Substitutions in an antibody Fv against a DUF2087 domain-containing protein

The target is a DUF2087 domain-containing protein from Cystobacterineae, or possibly one domain of it: MEPTVPTVSEKLSRYLDAEGRLKGWPSKRSDQLQALDYLAARLPAGVEWSERELNELLKSLHTFGDWALLRRDLYDARLLDRSLDGRRYWKVPRA

The starting binder is an antibody Fv: VH: QVQLVQSGAEVKKPGASVKVSCKAFGYNFNFYLLHWVRQAPGQGLEWVGWIYPAISFTNYAQKFQGRVTMTRDTSISTAYMELSRLRSDDTAVYYCARSRLDVYPLNIWGQGTMVTVSS VL: DIQMTQSPSSVSASVGDRVTIACRASESIDSYLNWYQQRPGKAPQLLIYASDELYSGVPSRFSGSGSGTDFTLTINSLQPEDFATYYCQQYYGGRLTFGGGTKLEIK

Structure prediction before any mutation:
């Protein structure tokens, strides 16, 4: 089976612009988790980033200017991990 | 249907640069990695690097750092690889290939572009 | 970068034979290994991904195994179309490396 990017739910699609960027932050936590899964799927696996590099990646994946929220929420959802000193970030591998 | 189509063969002199293009069809160009892999005549495959077209984020093989630049134009779903300061051992077929972001199998390949570097 | 060593560099075999090709990584790559077939004058084609997952449309006579540093591609009951060059490729850490290739020739 060919590997593919996860499909976009009908609910999530209204939070995306024509270029696939997240253009709004959902109010419901369940929708927020779907948005976080969407964002994580668009981060390259197996790469480490500085916080600055990760912020630039997140800036290009959404339009509302809150990359710090997204970074924190990705970490809290265990979709990102980081070094103890917070200087390096990476995508959590899927099981 | 899903397809990568590359620019035509190039003949270059040592010291010159070459820029090869790869146009994508039939899938969302922005959200897959686009790799470049080369093969010298009679030799094996050598990975050059990848670009993530949604953002100009690149990852190059150490051997090519400082000589290769990968770019893209998302409006025409096209990736580019530029290799500078060419020498005769850069003579090779250069392939573009697509992969997912989390598993890197190169499942769609372009037809290859022959680059010949000779004096 | 992680080095991939393929062996043998070439092998001669007959239609119907079973052939095994080995690939060794210079450090553990978990199961992050793919196998490709390349016929003369053609681009490589994916056979196996994630060490042992058969790619869609690939005949079941192909199989892969291994994890860590030692990996194997096995072709059962060789067919005439299987005479080609085979490459392994690791993707651990987001940087790719190919093995040197194994040319499978008709005896």
């Amino acid at each position: 089976m060919e590997p593919t990017v996860p499909t976009v739910s009908e609910k999530l699609s209204r939070y995306l612009d024509a270029e696939g960027r997240l253009k709004g932050w959902p109010s419901k936590r369940s929708d927020q988790l779907q948005a976080l899964d969407y964002l994580a799927a668009r981060l390259p696996a197996g790469v480490e980033w500085s916080e600055r590099e990760l912020n630039e990646l997140l800036k290009s994946l959404h339009t509302f200017g809150d990359w710090a929220l997204l970074r924190r929420d990705l970490y809290d959802a265990r979709l990102l991990d980081r070094s103890l000193d917070g200087r390096r970030y990476w995508k959590v591998p899927r099981a | 249907q899903v397809q990568l189509v590359q620019s035509g063969a190039e003949v270059k002199k040592p010291g010159a640069s070459v820029k090869v293009s790869c146009k994508a069809f039939g899938y969302n160009f922005n959200f897959y990695l686009l790799h470049w892999v080369r093969q010298a005549p009679g030799q094996g495959l050598e990975w050059v690097g990848w670009i993530y077209p949604a953002i100009s984020f690149t990852n190059y093989a150490q051997k090519f750092q400082g000589r290769v630049t990968m770019t893209r134009d998302t409006s025409i779903s096209t990736a580019y690889m530029e290799l500078s300061r060419l020498r005769s051992d850069d003579t090779a077929v250069y392939y573009c290939a697509r992969s997912r972001l989390d598993v890197y199998p190169l499942n769609i390949w372009g037809q290859g572009t022959m680059v010949t570097v000779s004096s | 970068d992680i080095q991939m060593t393929q062996s043998p560099s070439s092998v001669s075999a007959s239609v119907g034979d079973r052939v095994t090709i080995a690939c060794r990584a210079s450090e553990s790559i978990d199961s992050y290994l793919n196998w490709y077939q390349q016929r003369p004058g053609k681009a490589p084609q994916l056979l196996i991904y994630a060490s042992d997952e058969l790619y869609s449309g690939v005949p079941s006579r192909f199989s892969g195994s291994g994890s860590g540093t030692d990996f194997t591609l096995t072709i059962n009951s060789l067919q005439p179309e299987d005479f080609a060059t085979y490459y392994c490729q690791q993707y651990y850490g987001g940087r790719l490396t190919f093995g040197g290739g194994t040319k499978l020739e008709i005896k």

Binder residues carry the prefix H: for the heavy chain or L: for the light chain, and target residues have no prefix. Numbering runs sequentially along each chain and follows no antibody scheme. Every structure and change in binding described here is a computational prediction, and none has been measured.

The site combines the target's N-terminal tail, Met1 to Val5, with a loop running from Leu43 to Trp49. The helices on either side of that loop supply Arg42, Glu53, Glu56, Leu57 and Ser60, and Glu19 and Gly20 lie nearby.

In the starting design, H:Leu101 of CDR-H3 rests against Arg42 and Pro44 and makes a backbone-to-backbone hydrogen bond with Ala45. H:Tyr104 also bonds to the Ala45 backbone, and H:Tyr52 to that of Arg42. In CDR-H2, H:Trp50 covers Pro44 and Val47, H:Phe57 meets Val47 and Trp49, and H:Ile55 reaches Leu57 and Ser60. H:Phe31 lies against Gly20 and Arg42. Both chains hold the tail, where H:Arg98 forms a salt bridge with Glu2. Each step below starts from the best design so far.

Step 1 changes L:glycine 93 to arginine in CDR-L3, and predicted affinity rises. The glycine only grazes Gly46, while the arginine extends that light contact to Val47. Elsewhere, H:Trp50 loses its contact with Pro44, and H:Phe57 its contact with Val47. No new salt bridge or hydrogen bond appears, so the contacts do not explain the gain. L:Arg93 is carried forward.

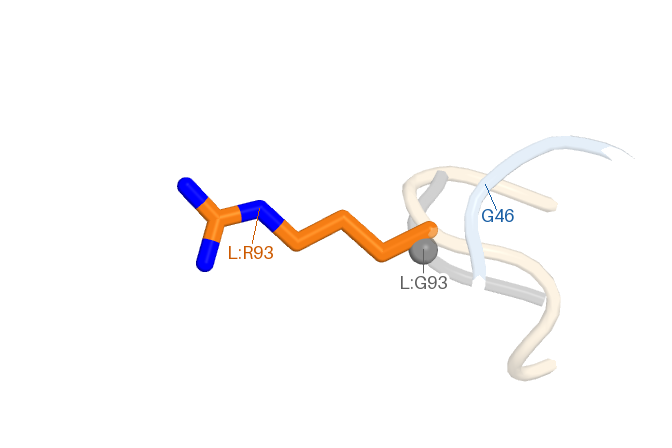
L:glycine 93 to arginine beside Gly46, with the old side chain in gray, the new one in orange and the target in blue. Only one of the repeated predictions is pictured each time, with dashes for its possible hydrogen bonds; a bond that most other predictions lack is treated as absent in the text.

Step 2 combines H:tryptophan 50 to methionine, H:leucine 101 to arginine and L:tyrosine 55 to leucine. Predicted affinity falls sharply. Beforehand, H:Trp50 sits on Val47, H:Leu101 on Arg42 and Pro44, and L:Tyr55 on Glu2 and Pro3. The variant cannot be placed reliably on the target, so its contacts are unknown. Removing two aromatic side chains and putting a positive charge beside Arg42 could each be costly, but this step cannot separate them. None is kept.

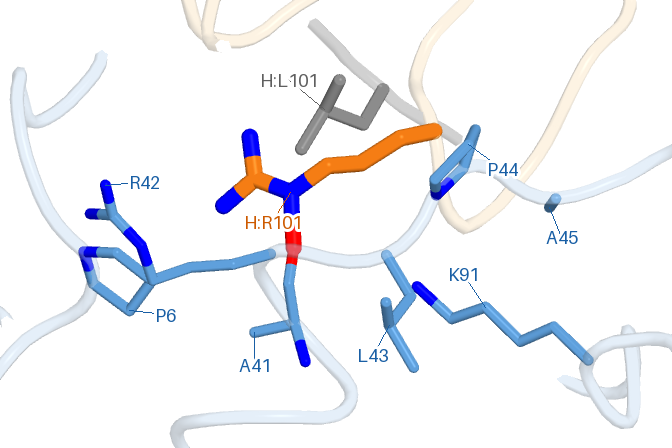
H:leucine 101 to arginine, with the target stretch from Ala41 to Ala45.

Step 3 changes H:tryptophan 50 to isoleucine alone, and predicted affinity drops steeply. The contact with Val47 gives way to a complex too uncertain to interpret. Isoleucine is hydrophobic too, so the result suggests that this CDR-H2 position needs the size or flat shape of the indole ring, perhaps to support neighboring loops as well as to cover Val47. The tryptophan stays.

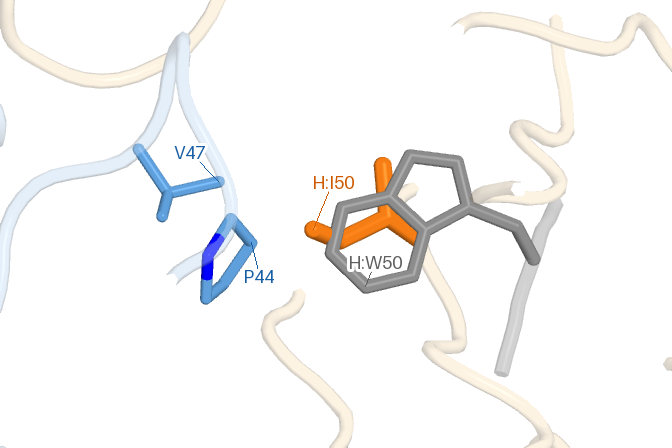
H:tryptophan 50 to isoleucine, near Pro44 and Val47.

In step 4, H:tyrosine 104 to aspartate brings a large fall in predicted affinity. The tyrosine reaches from CDR-H3 to hydrogen-bond with the Ala45 backbone, and no dependable bound arrangement emerges without it. Aspartate is much shorter and is costly to remove from water, which probably makes it a poor partner for this uncharged part of the loop. The substitution is discarded.

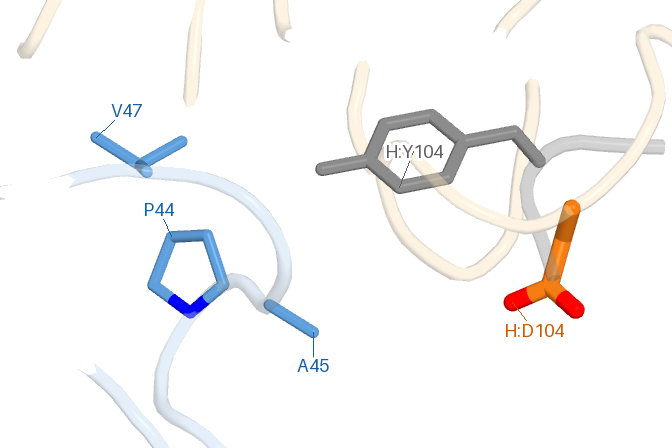
H:tyrosine 104 to aspartate, beside Pro44, Ala45 and Val47.

Step 5 pairs H:phenylalanine 57 to lysine with H:arginine 100 to aspartate. Predicted affinity rises. The lysine keeps the phenylalanine's contact with Trp49 and adds a salt bridge to Glu53. Lysine suits such a spot because its hydrocarbon stem can lie along a ring while its charged tip reaches an acid. Nearby, H:Tyr52 and H:Ile55 gain contact with Trp49, and H:Ile55 also meets Glu56.

In CDR-H3, H:Arg100 rests on Pro3, whereas the aspartate has no persistent contact in this design. The new salt bridge is thus a plausible source of the gain, although neither substitution is tested alone. Both join L:Arg93 in the best design so far.

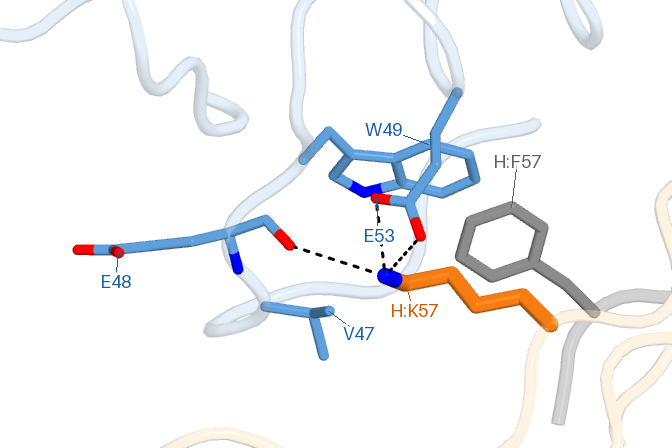
H:phenylalanine 57 to lysine, among Val47, Glu48, Trp49 and Glu53.

Step 6 introduces H:asparagine 28 to arginine, H:phenylalanine 31 to aspartate and L:arginine 93 to asparagine, and predicted affinity falls a long way. In CDR-H1, H:Arg28 turns a faint contact with Glu19 into a hydrogen bond to its backbone, but H:Asp31 only brushes Arg42, against which the phenylalanine packs. L:Asn93 stays as loosely placed by Gly46 and Val47 as the arginine. The lost ring may be the main cost, and an acid placed near Arg42 yields no salt bridge in return. All three are dropped.

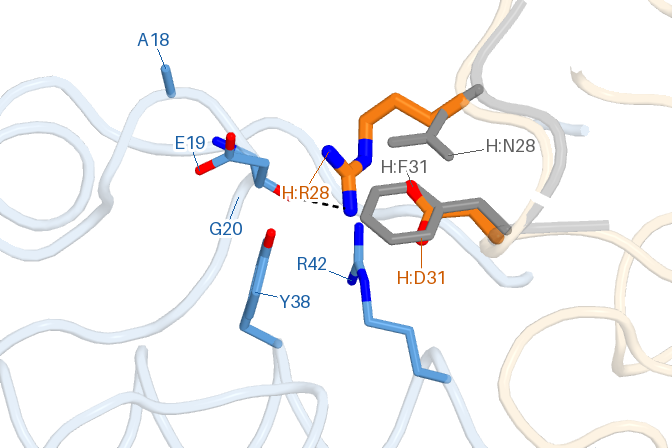
H:phenylalanine 31 to aspartate and H:asparagine 28 to arginine, with Glu19, Gly20, Tyr38 and Arg42.

Step 7 makes H:tyrosine 32 to phenylalanine, H:lysine 57 to tyrosine and H:leucine 101 to tryptophan together. The result is a steep fall in predicted affinity. In the best design so far, H:Tyr32 touches Val5, H:Lys57 pairs with Glu53, and H:Leu101 fits against Arg42, Leu43 and Pro44. The variant has no trustworthy bound structure. Tyrosine cannot make the lysine's salt bridge, and tryptophan may be too bulky for the leucine's place, but neither cause is isolated. The set is rejected.

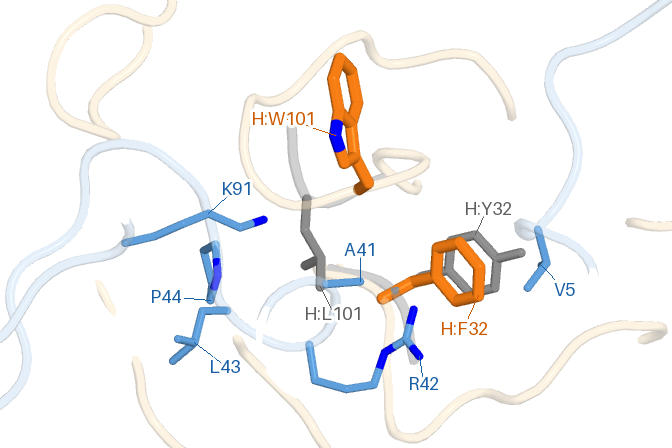
H:leucine 101 to tryptophan and H:tyrosine 32 to phenylalanine, laid onto the earlier design's pose near Val5, Arg42, Leu43 and Pro44.

With L:aspartate 30 to glycine and L:tyrosine 55 to histidine in step 8, predicted affinity is essentially unchanged. Position L:30 in CDR-L1 has no lasting contact with the target in either form. In CDR-L2, the histidine gives up the tyrosine's packing against Glu2 and Pro3, which hints that this packing contributes little. Neither substitution is adopted here.

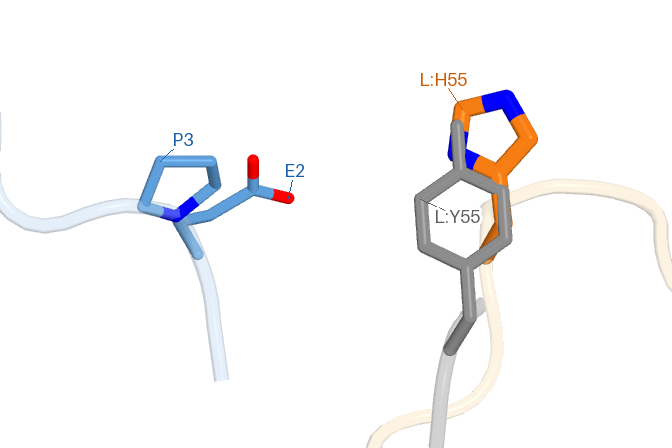
L:tyrosine 55 to histidine, next to Glu2 and Pro3.

Step 9 changes H:serine 99 to glycine, and predicted affinity falls. Neither residue holds a steady contact with the target, so the interface offers no direct explanation. Glycine allows more backbone motion and might loosen CDR-H3, which has to position H:Leu101 and H:Tyr104. The serine is retained.

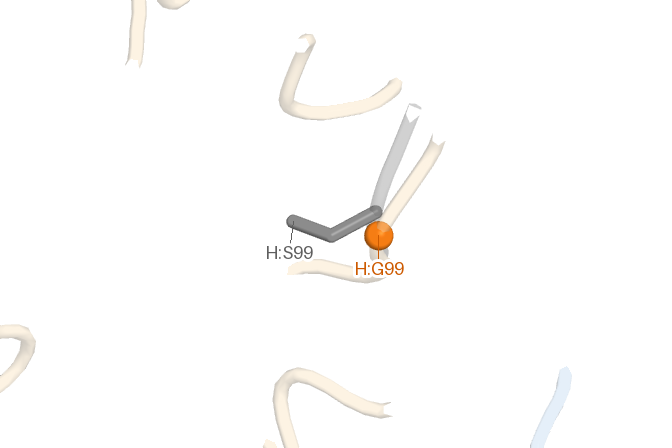
H:serine 99 to glycine, with no target residue close enough to be drawn.

Step 10 joins H:phenylalanine 31 to serine with L:glycine 94 to serine. Predicted affinity falls heavily. The small H:Ser31 only skims Val5 and Arg42, replacing a ring that lies against the arginine. In CDR-L3, L:Ser94 keeps the glycine's marginal contact with Ala45, Gly46 and Val47. As in step 6, a large loss accompanies removal of the ring from Arg42, which suggests that it matters, though again another position changes too. Both substitutions are set aside.

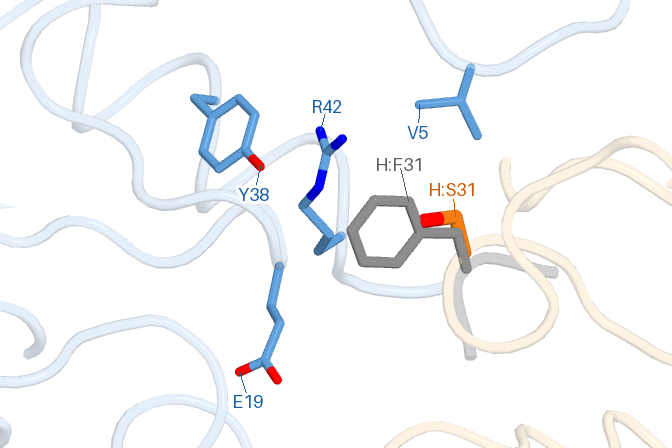
H:phenylalanine 31 to serine, with Val5, Glu19, Tyr38 and Arg42.

Step 11, H:tyrosine 104 to methionine, lowers predicted affinity. Methionine just reaches Ala45 and has no hydroxyl to bond with its backbone. The penalty is milder than that of aspartate in step 4, so a long, uncharged side chain may replace part of what tyrosine provides. The tyrosine remains.

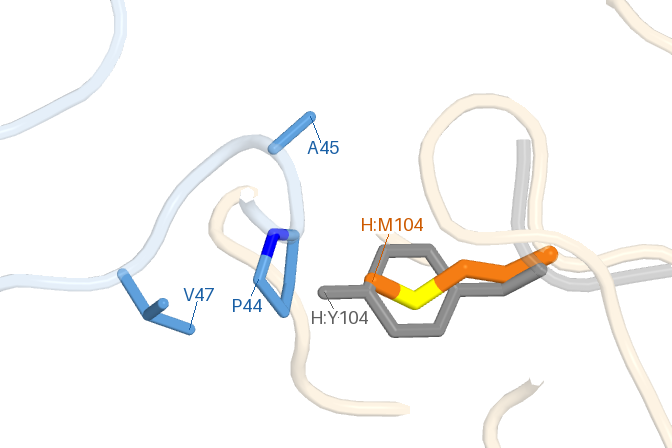
H:tyrosine 104 to methionine, beside Pro44, Ala45 and Val47.

Step 12 combines H:phenylalanine 31 to glutamate, H:isoleucine 55 to arginine and H:tyrosine 104 to isoleucine, and predicted affinity falls sharply. The original residues supply packing on Arg42, a fit against Trp49, Glu56 and Leu57, and the bond to Ala45, respectively. The variant's placement is too uncertain to give new contacts. Two hydrophobic side chains become charged and a bonding hydroxyl disappears, so several losses may add up. Nothing is carried forward.

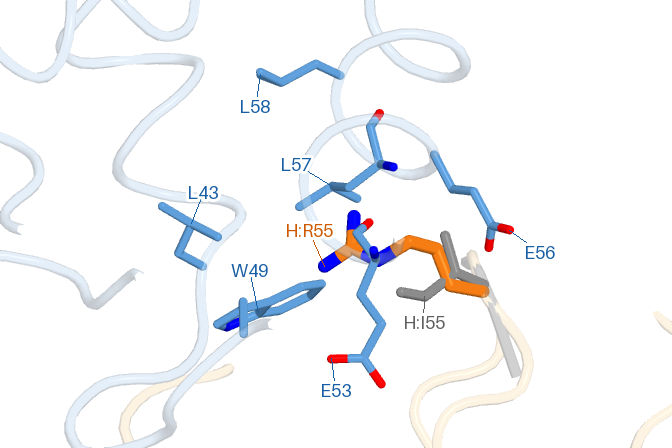
H:isoleucine 55 to arginine, laid onto the earlier design's pose near Trp49, Glu53, Glu56 and Leu57.

Step 13 makes L:tyrosine 55 to histidine by itself. Predicted affinity stays about level. Packing on Glu2 and Pro3 is replaced by a glancing contact with Met1, while H:Phe31 regains contact with Gly20. This agrees with step 8 that the tyrosine is dispensable, and histidine alone offers no clear advantage. The best design so far stands.

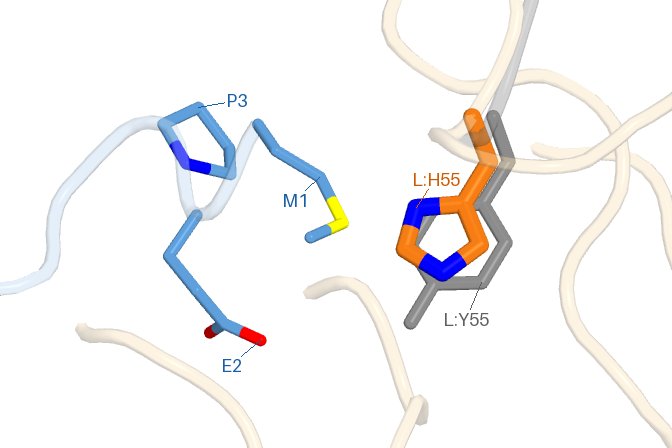
L:tyrosine 55 to histidine, alongside Met1, Glu2 and Pro3.

In step 14, H:lysine 57 to proline and L:arginine 93 to leucine produce a large drop in predicted affinity. Proline loses both the Trp49 contact and the Glu53 salt bridge, and H:Tyr52 and H:Ile55 also come away from Trp49. Its constrained backbone may distort CDR-H2. L:Leu93 grazes only Gly46, where the arginine also reaches Val47. New contacts appear between H:Asn28 and the Glu19 backbone, between H:Phe31 and Gly20, and in a salt bridge from H:Asp102 to the target's Arg94, but they evidently do not compensate. The pair is discarded.

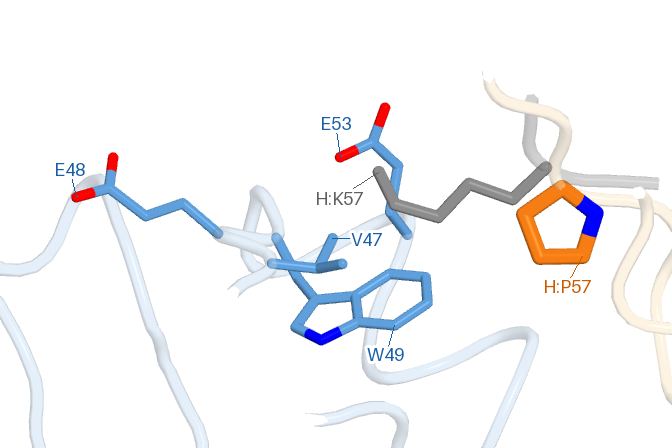
H:lysine 57 to proline, among Val47, Glu48, Trp49 and Glu53.

Step 15 pairs H:tyrosine 52 to leucine with H:leucine 101 to phenylalanine, and predicted affinity declines. H:Leu52 still meets Pro44, Trp49 and Leu57, but loses the tyrosine's packing on Arg42 and its hydrogen bond to that backbone. H:Phe101 preserves the leucine's contacts, including the Ala45 bond, which uses only main-chain atoms. H:Asn28 gains a bond to the Glu19 backbone, and H:Phe31 touches Gly20. The loss at H:52 seems the likelier cause, though crowding at H:101 cannot be excluded. Neither is kept.

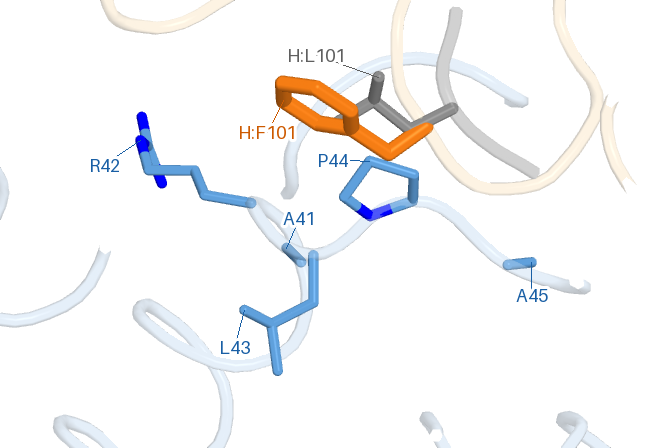
H:leucine 101 to phenylalanine, against the stretch from Ala41 to Ala45.

Step 16 changes L:serine 56 to leucine in CDR-L2, leaving predicted affinity much the same. The serine touches Glu2, while the larger leucine finds no stable partner. This contact with the tail appears to be worth little, and the serine stays.

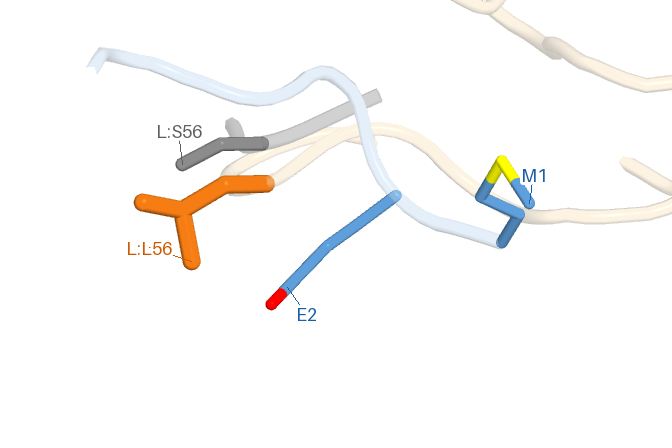
L:serine 56 to leucine, near Met1 and Glu2.

Step 17 brings together H:isoleucine 55 to valine, H:proline 105 to alanine and L:tyrosine 55 to histidine. Predicted affinity rises. Valine, one carbon smaller, keeps the contacts with Trp49, Glu56 and Leu57. H:Ala105 settles against Pro3, whereas the proline has no steady target contact, and L:His55 trades packing on Glu2 and Pro3 for a hydrogen bond to Glu2. H:Tyr32 adds contact with Thr4 and a bond to the Val5 backbone, and H:Tyr104 now also packs against Ala45.

Since the histidine alone is neutral, the gain seems to need one or both heavy-chain substitutions. Removing the proline may let CDR-H3 accommodate the tail more closely, but no variant tests that separately. All three are kept.

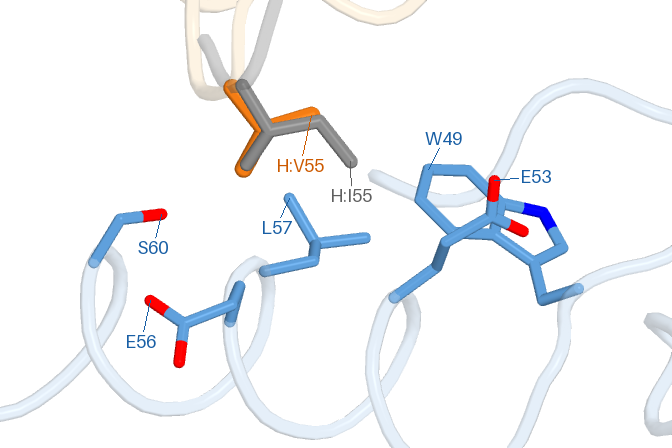
H:isoleucine 55 to valine, with Trp49, Glu53, Glu56, Leu57 and Ser60.

The design from step 17 is the best overall: VH: QVQLVQSGAEVKKPGASVKVSCKAFGYNFNFYLLHWVRQAPGQGLEWVGWIYPAVSKTNYAQKFQGRVTMTRDTSISTAYMELSRLRSDDTAVYYCARSDLDVYALNIWGQGTMVTVSS VL: DIQMTQSPSSVSASVGDRVTIACRASESIDSYLNWYQQRPGKAPQLLIYASDELHSGVPSRFSGSGSGTDFTLTINSLQPEDFATYYCQQYYRGRLTFGGGTKLEIK

It differs from the start by H:Val55, H:Lys57, H:Asp100, H:Ala105, L:His55 and L:Arg93. Its predicted affinity is far higher, and its interface is modelled with confidence. In this complex H:Asp100 lies against Pro3 and Thr4, and H:Val103 and L:Tyr49 also touch Pro3.

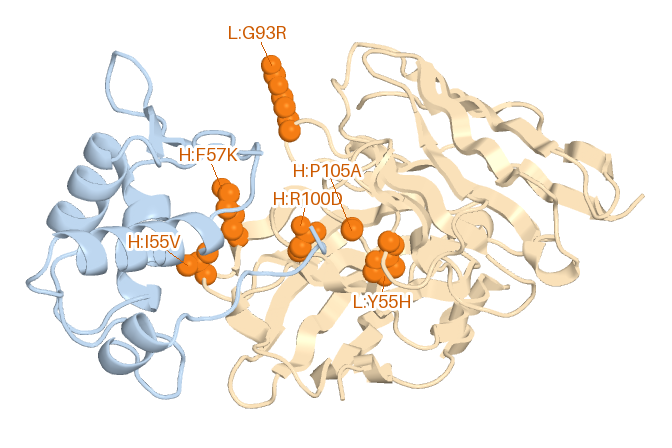
The whole final complex, with the target in pale blue, the binder in pale orange and the side chains that differ from the start as orange spheres.

The predictions favor a binder that covers Arg42 to Val47 with aromatic and aliphatic side chains while hydrogen-bonding to its backbone. Single substitutions support tryptophan at H:50 and tyrosine at H:104. Combined substitutions point, less firmly, to phenylalanine at H:31, tyrosine at H:52 and leucine at H:101. Toward the adjoining helix, the favored pattern is a compact branched hydrophobic residue at H:55 and a lysine at H:57 that spans Trp49 and Glu53. The tail is best held with alanine at H:105 and histidine at L:55, as part of a combination, and arginine is favored over glycine at L:93 for reasons the contacts leave open.

The predictions disfavor replacing the central aromatics at H:31, H:50, H:52 and H:104 with smaller or charged residues, and they disfavor glycine at H:99. Proline at H:57 and added bulk or charge at H:55 and H:101 also warrant caution, although each appears only alongside other substitutions.